# An antibody Fv against ribosomal RNA methyltransferase H

The target is ribosomal RNA large subunit methyltransferase H from Gammaproteobacteria. The binder is an antibody Fv, numbered sequentially along each chain rather than by an antibody scheme.

Target sequence: MILNHYGIEQKVIKLNLIYIKNSKTKYIKEFENDLITRIKRLIEIKTIPLSHKKKFSSNKELINHEGELFMKELKDIDIFYCFDKEGEKFNSENFSKLIFSQNKTIHLIIGGAFGISADVKTKAKKLISFSDMEFSHEIFRIMLLEQIYRAQCIFTNHPYHQN

Starting design: VH: QVQLVQSGAEVKKPGASVKVSCKASGYTFTDADMHWVRQAPGQRLEWMGWIRLGSGYTRYSQKFQDRVTITRDTSTTTAYMELSSLRSEDTAVYYCALDLYSSNTLAFQIWGQGTMVTVSS VL: DIVMTQSPDSLAVSLGERATINCKSSQSLYEELQEKNYLAWYQQKPGQPPNLLIYWASTRASGVPDRFSGSGSGTDFTLTISSLQAEDVAVYYCHQSYTVPDTFGGGTKVEIK

A model of the two together, with the target as the first chain:
């Protein structure tokens, strides 16, 4: 329990963002850099890329291989969350509550271009959805980073979240 | 251009408090995080805490958590660091430093001139 | 807290010669998504505040002469002064901003031999 100078409990969150490494356009890179920088001193965030060099002839083979990479990384992790459009719907307030209710490091999983394998999703504590819409994995990662920043602002009652 | 001007040197007795000011100019005040770093004679730099100037949100080093308060006044573009229950080992130069959002680096691009605080009986 | 260890504690170098300063962190400072190391180098002369030289391990700050260069990644970092000048006599500090609290190395005093 960490208190600020007013005696109010100040919760410090540790967060691992596990993702499939991809090439990025200049605009995506710049936006991610801005968001990570804004988050960095508020939440102890670590970004963990998973990658491979093999090429696959089918999306199913790719998804399965990516699933093996996630399962290896998550081998000793009890609780992690995946993002999937069919998951439980969260608004920004509920996402903030999820993030700031944790006593352990939070593990968030973002799939590659074609989603997350069933094996990984089955082991997740919860599947989370922000929208019924499809998004590219690059755009979704930016949306997630923005929502993490917003979640901290909600927790501290910062005016960033007023609409 | 961007400047940080700190209040003058102070001599304090053990048990007292000190409040150092840091007047900022040459940039939009709320577009930065401000850090406080001290340096005892012959010692390394020691981070004390920071404030997000836009929100007033603070984090402190655990070492100073119980004794340090960092605040700001956006109308005067001034930040403050108050250290209470002073001891002789708090004798140091106290710096304010800026991490400008425009640089996006988490390094301290601009430093105040420093404020010597001497704690002696 | 991330422990920052500099070596050597002091260094004497002839004018025009190369000075090399090492900094080691107890944890990786590399942010994978951004592909950047949160490691900075500062120069401090007596009676003056620190002056930023290098950020992101290897990027020179504005106005810093090109004889200053930074290298390394992860846990091992180096500041190099390729041709030491008289005005480079100072104490040099590394700084990590990867996790709170920010921490600094113990410093390396560079002198003219």
């Amino acid at each position: 329990m960490i208190l600020n100078h007013y005696g109010i409990e100040q919760k410090v969150i540790k967060l691992n963002l596990i993702y499939i490494k991809n090439s990025k356009t200049k605009y995506i890179k710049e936006f991610e850099n801005d968001l990570i920088t804004r988050i960095k001193r508020l939440i102890e965030i670590k970004t963990i890329p998973l990658s491979h060099k093999k090429k696959f002839s089918s999306n199913k083979e790719l998804i399965n291989h990516e699933g093996e990479l996630f399962m290896k990384e998550l081998k000793d992790i009890d609780i992690f969350y995946c993002f999937d459009k069919e998951g439980e719907k969260f608004n920004s307030e509920n996402f903030s509550k999820l993030i700031f209710s944790q006593n352990k490091t939070i593990h968030l999983i973002i799939g590659g271009a074609f989603g997350i394998s069933a094996d990984v999703k089955t082991k997740a504590k919860k599947l989370i959805s922000f929208s019924d819409m499809e998004f590219s994995h690059e755009i979704f990662r930016i949306m997630l980073l923005e929502q993490i920043y917003r979640a901290q602002c909600i927790f501290t009652n910062h005016p960033y979240h007023q609409n | 251009q961007v400047q940080l001007v700190q209040s003058g040197a102070e001599v304090k007795k053990p048990g007292a408090s000190v409040k150092v000011s840091c007047k900022a100019s040459g940039y939009t005040f709320t577009d930065a995080d401000m850090h406080w770093v001290r340096q005892a004679p012959g010692q390394r730099l020691e981070w004390m805490g920071w404030i997000r100037l836009g929100s007033g949100y603070t984090r402190y080093s655990q070492k100073f958590q119980d004794r340090v308060t960092i605040t700001r006044d956006t109308s005067t573009t001034t930040a403050y660091m108050e250290l209470s229950s002073l001891r002789s080992e708090d004798t140091a130069v106290y710096y304010c430093a800026l991490d400008l959002y425009s640089s996006n680096t988490l390094a301290f691009q601009i430093w105040g001139q420093g404020t010597m605080v001497t704690v002696s009986s | 807290d991330i422990v920052m260890t500099q070596s050597p504690d002091s260094l004497a170098v002839s004018l025009g010669e190369r000075a090399t300063i090492n900094c080691k962190s107890s944890q990786s400072l590399y942010e994978e998504l951004q592909e950047k190391n949160y490691l900075a180098w500062y120069q401090q002369k007596p009676g003056q505040p620190p002056n930023l030289l290098i950020y992101w391990a290897s990027t020179r700050a504005s106005g810093v002469p090109d004889r200053f260069s930074g290298s390394g990644s992860g846990t091992d970092f180096t500041l190099t002064i390729s041709s030491l000048q008289a005005e480079d006599v100072a104490v040099y500090y590394c700084h990590q901003s990867y996790t709170v609290p920010d921490t600094f190395g113990g410093g390396t005093k560079v002198e003219i031999k």

The site centres on a target helix bearing N33, I36, T37, K40, R41 and L42. On one side lies a strand carrying T47 and P49; on the other, F155 and T156 end a helix and lead into a loop containing H158 and P159. All structures and outcomes here are computed predictions, untested by experiment. Each variant is compared with the parent sequence, meaning the best design up to that point.

Variant 1. The substitutions are D to S at heavy-chain position 33, which has no steady target contact, and E to T at light-chain position 32, which rests against target P49. After these changes, the binder is predicted to hold the target far more loosely than the parent sequence does. No reliable bound arrangement emerges, so the loss cannot be traced to particular contacts or to either substitution. Both are discarded.

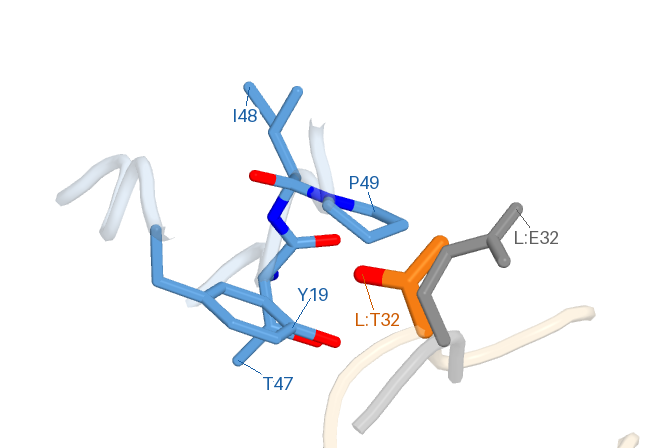
E to T at light-chain position 32, overlaid on the parent's pose near Y19, T47 and P49, with the old side chain gray, the new one orange and target residues blue. Here and below, any dashes link polar atoms that lie close in one sampled model; some don't hold up in repeat predictions, and the text doesn't count them.

Variant 2. The substitution is G to S at heavy-chain position 54, where glycine makes no lasting contact. The predicted verdict is essentially unchanged binding. The new hydroxyl group allows a hydrogen bond to target H158, but heavy-chain R52 loses its bond to the backbone of target R38. Gain and loss may cancel, and the parent sequence stays.

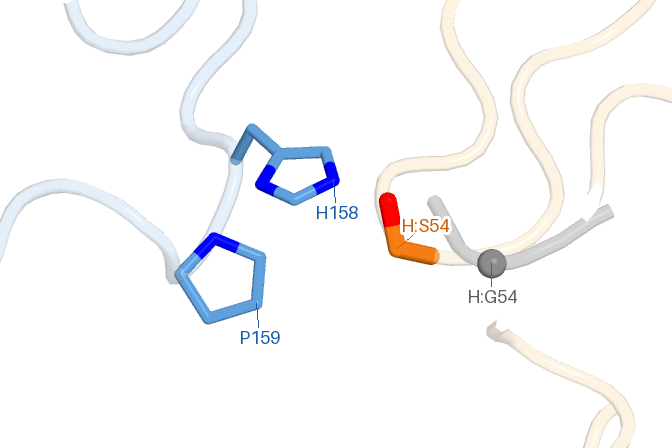
G to S at heavy-chain position 54, with target H158 and P159.

Variant 3. The substitution is Y to K at light-chain position 98, whose ring lies against target K40. With lysine introduced, predicted affinity falls. It only grazes K40, and light-chain Q34 loses hydrogen bonds to target N33 and T37, although light-chain E32 gains a salt bridge to target K21. A flexible, positive side chain is probably a poor substitute for a flat ring beside another lysine. Tyrosine is retained.

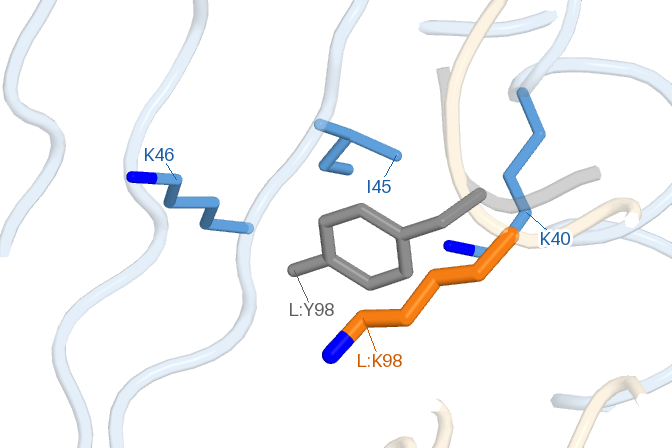
Y to K at light-chain position 98, with target K40, I45 and K46.

Variant 4. The substitution is Y to W at heavy-chain position 57, which contacts target L42 and T156. If it is applied, binding is expected to stay about level. Tryptophan preserves those contacts and also reaches target I2. Either aromatic ring seems able to cover this patch, with no evident benefit from extra bulk. The parent sequence stands.

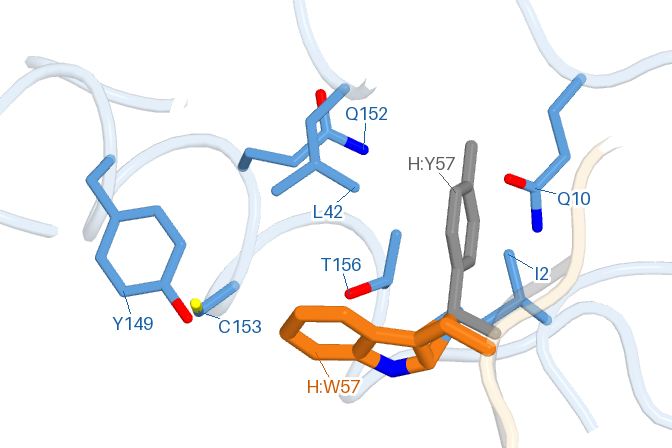
Y to W at heavy-chain position 57, with target residues including I2, L42 and T156.

Variant 5. The substitution is R to I at heavy-chain position 52, which hydrogen-bonds to the backbone of target R38. Afterwards, the modelled binder grips the target more tightly than the parent sequence does. Isoleucine settles against target T156 and H158. In the heavy chain, D33 gains a salt bridge to target R41, S55 bonds to the T156 backbone and Y57 reaches F155. Some contacts with K40 and R41 disappear. A compact nonpolar group plausibly fits better than a long cation near target R38 and R41. This variant becomes the parent sequence.

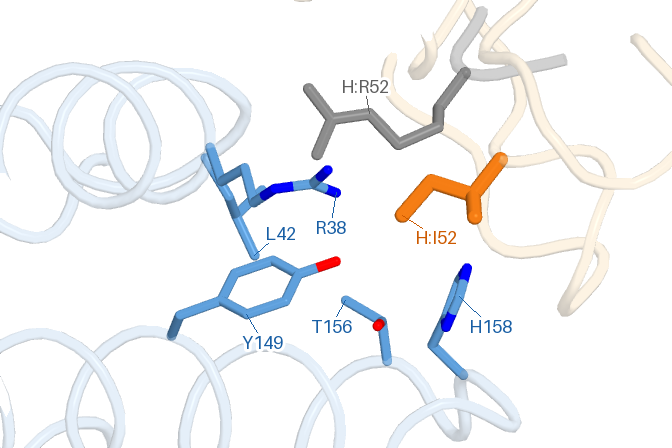
R to I at heavy-chain position 52, with target residues including R38, T156 and H158.

Variant 6. The substitution is Y to E at heavy-chain position 57, now lying against target F155 and T156. The computed verdict is reduced binding. Glutamate keeps T156 but loses F155, while heavy-chain I52 loses its packing with T156 and S55 its hydrogen bond there. A carboxylate probably cannot replace the ring's broad nonpolar face, and it is not kept.

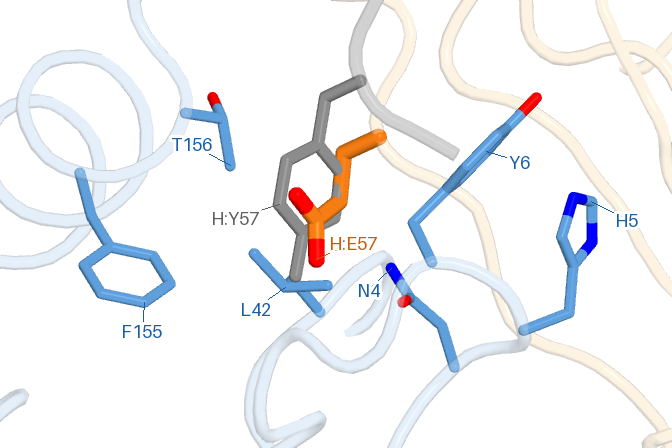
Y to E at heavy-chain position 57, with target residues including L42, F155 and T156.

Variant 7. The heavy-chain substitutions are W to Q at position 50, which touches target R41 and L42, and L to Q at position 106, which touches T37, K40 and R41. With both introduced, modelled affinity drops. Heavy-chain Q50 merely brushes R41, Q106 keeps only T37, and the salt bridge from D33 to R41 disappears. Hydrophobic cover over the central helix appears useful, though the two effects cannot be separated. Neither is carried forward.

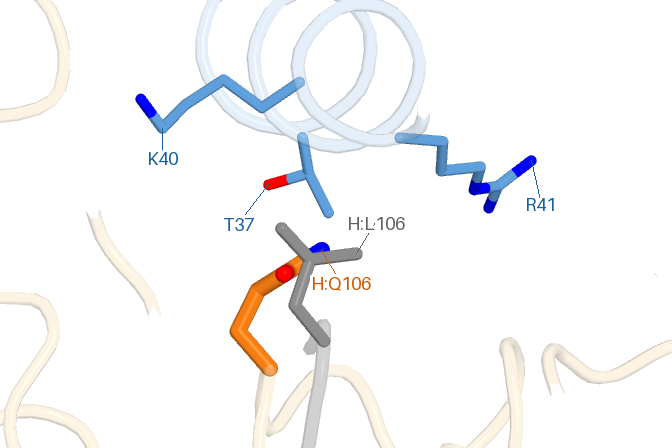
L to Q at heavy-chain position 106, with target T37, K40 and R41.

Variant 8. The substitutions are G to S at heavy-chain position 54, which grazes target P159, and K to L at light-chain position 36, which leans on target N33. If both are applied, binding is predicted to go up. Heavy-chain S54 now sits against P159 and S55 reaches target N157, while light-chain L36 largely withdraws from N33. A closer fit to the target loop may help, as may removing a positive charge near a basic surface. Serine alone was neutral in an earlier background, so neither substitution can claim the credit. Both enter the parent sequence.

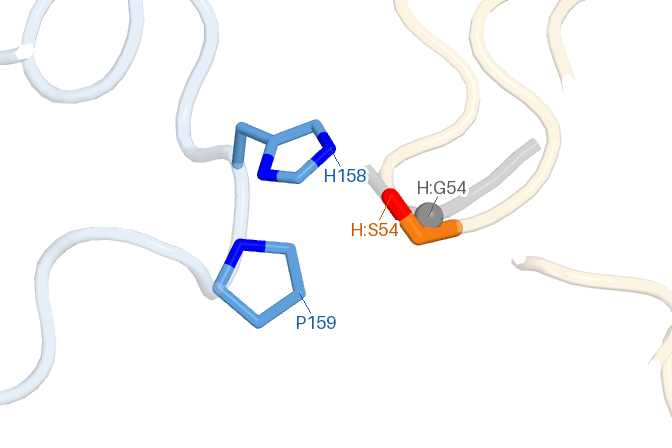
G to S at heavy-chain position 54, with target H158 and P159.

Variant 9. The light-chain substitutions are E to T at position 31 and Y to L at position 98. The glutamate touches target I36 and hydrogen-bonds to T47; the tyrosine lies along target K40 and bonds to it through the backbone. After these changes, the predicted hold is far looser than that of the parent sequence. Both replacements make only glancing contact, and those hydrogen bonds vanish. Threonine is probably too short, and leucine, like lysine earlier, lacks the ring, but their shares of the loss are unknown. Both are dropped.

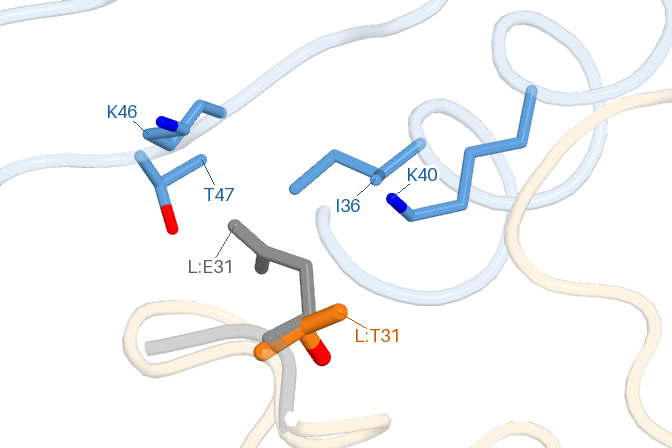
E to T at light-chain position 31, with target I36, K40, K46 and T47.

Variant 10. The heavy-chain substitutions are I to L at position 52, which touches target T156, and T to R at position 58, which has no steady contact. The modelled verdict is roughly unchanged binding. Leucine meets T156 and H158, and arginine reaches target H5, but heavy-chain Y101 loses its hydrogen bond to H158. Position 52 seems to accept either aliphatic isomer, at least in this pairing. The parent sequence is kept.

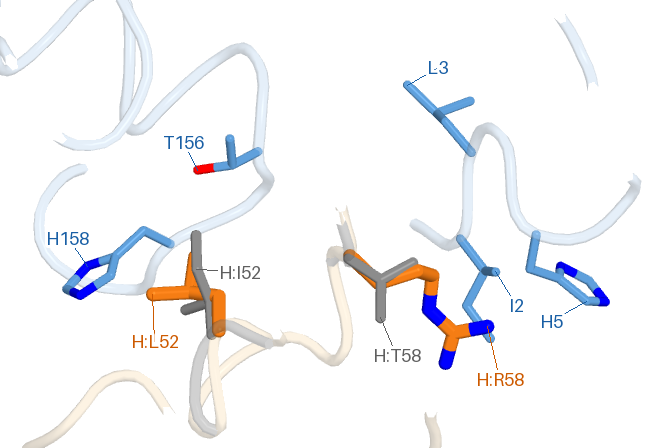
I to L at heavy-chain position 52 and T to R at position 58, with target residues including H5, T156 and H158.

Variant 11. The light-chain substitutions are P to Q at position 101 and D to M at position 102, neither of which steadily touches the target in the parent sequence. With the pair introduced, computed affinity rises. The new residues also make no lasting contact; light-chain V100 gains packing against target L42, and T99 loses a hydrogen bond to target E44. These contacts do not clearly explain the gain, which may reflect a change in loop shape. Both are carried forward.

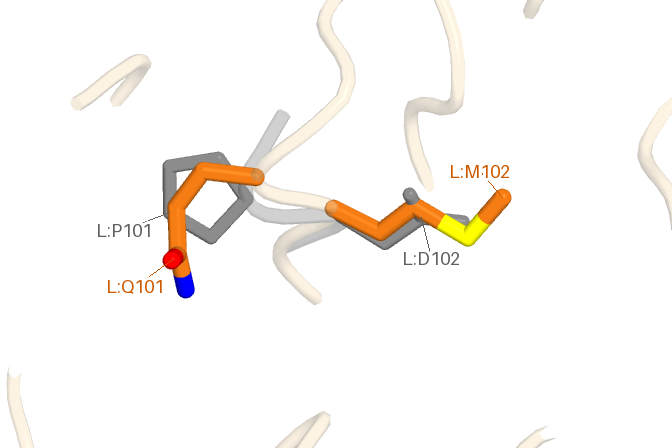
P to Q at light-chain position 101 and D to M at position 102, with no target residue near enough to draw.

Variant 12. The substitutions are Y to I at heavy-chain position 57, which spans target L42, F155 and T156, and L to M at light-chain position 36, which grazes target N33. If both are applied, binding is expected to go down. Methionine meets N33 more fully, but isoleucine misses L42, and heavy-chain S54, S55 and Y101 lose contacts with the target loop. Hydrophobicity without a ring may be insufficient at position 57, although methionine could contribute. Neither is adopted.

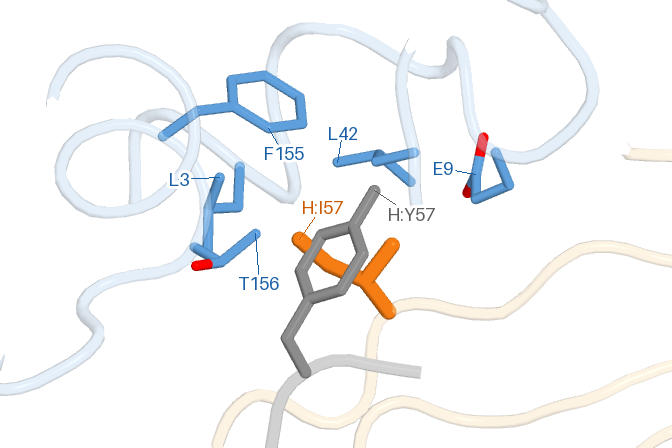
Y to I at heavy-chain position 57, with target residues including L42, F155 and T156.

Variant 13. The heavy-chain substitutions are S to N at position 54, which touches target P159, and Y to T at position 57, which covers L42, F155 and T156. Afterwards, the binder is predicted to hold on less firmly than the parent sequence. Asparagine preserves the P159 contact, whereas threonine retains only T156. The missing ring is the likelier cause, though it is not isolated here. The parent sequence remains.

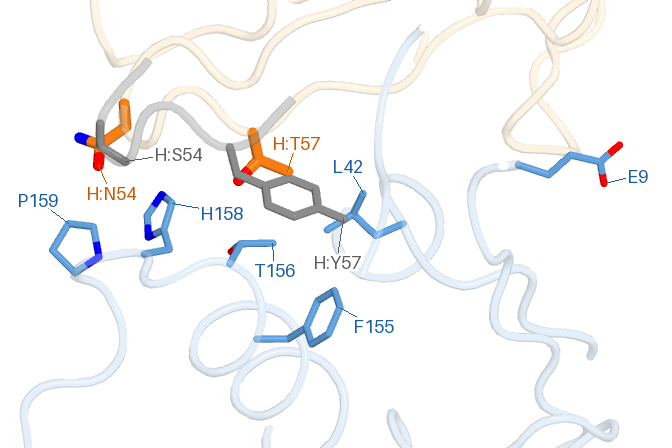
Y to T at heavy-chain position 57 and S to N at position 54, with target residues including L42, F155, T156 and P159.

Variant 14. The substitution is Y to S at heavy-chain position 57, again in contact with target L42, F155 and T156. The predicted verdict is weaker binding. Serine reaches only T156, and light-chain contacts around target I36 and K40 rearrange. This single change supports the inference that the patch needs a broad side chain. Tyrosine stays.

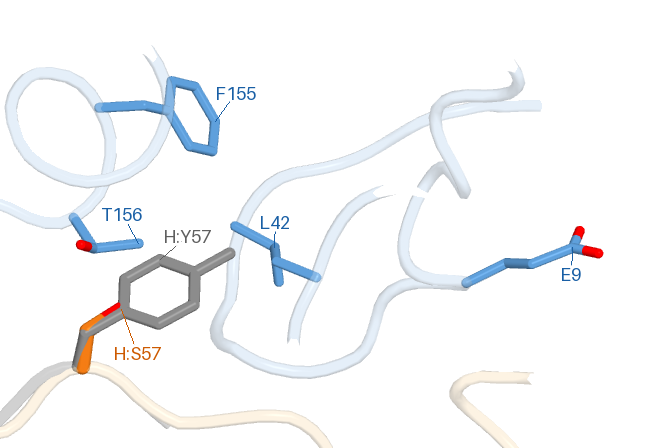
Y to S at heavy-chain position 57, with target residues including L42, F155 and T156.

The best design is variant 11, predicted to bind far better than the start, with a confidently modelled interface. It carries heavy-chain I52 and S54 and light-chain L36, Q101 and M102.

Final design: VH: QVQLVQSGAEVKKPGASVKVSCKASGYTFTDADMHWVRQAPGQRLEWMGWIILSSGYTRYSQKFQDRVTITRDTSTTTAYMELSSLRSEDTAVYYCALDLYSSNTLAFQIWGQGTMVTVSS VL: DIVMTQSPDSLAVSLGERATINCKSSQSLYEELQELNYLAWYQQKPGQPPNLLIYWASTRASGVPDRFSGSGSGTDFTLTISSLQAEDVAVYYCHQSYTVQMTFGGGTKVEIK

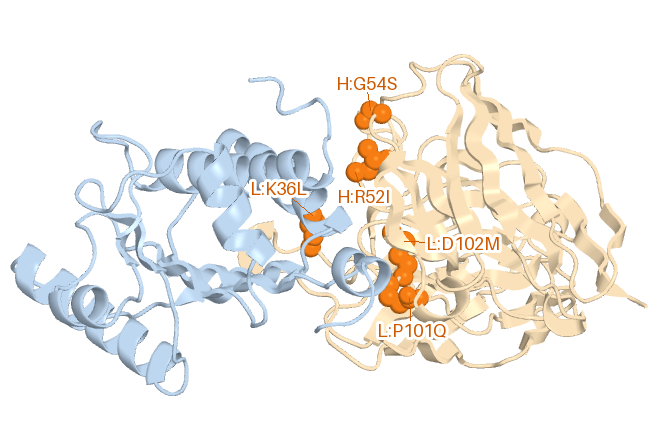
The final complex, with the target pale blue, the binder pale orange and side chains that differ from the start as orange spheres.

Against this target, the predictions favor an aromatic residue at heavy-chain position 57 over L42, F155 and T156, and an aliphatic one at heavy-chain position 52 beside T156 and H158. They favor tyrosine at light-chain position 98 against target K40. Evidence from paired substitutions also supports keeping light-chain E31 for hydrogen bonding to target T47, and hydrophobic heavy-chain W50 and L106 near the central helix. Light-chain L33 and Q34 make extensive contacts around target I36 but are never varied.

The predictions disfavor arginine at heavy-chain position 52, small or acidic residues at heavy-chain position 57, lysine at light-chain position 98, and replacing heavy-chain D33 and light-chain E32 together with serine and threonine. They also suggest that loop residues outside direct contact can matter, while an added contact alone need not improve binding.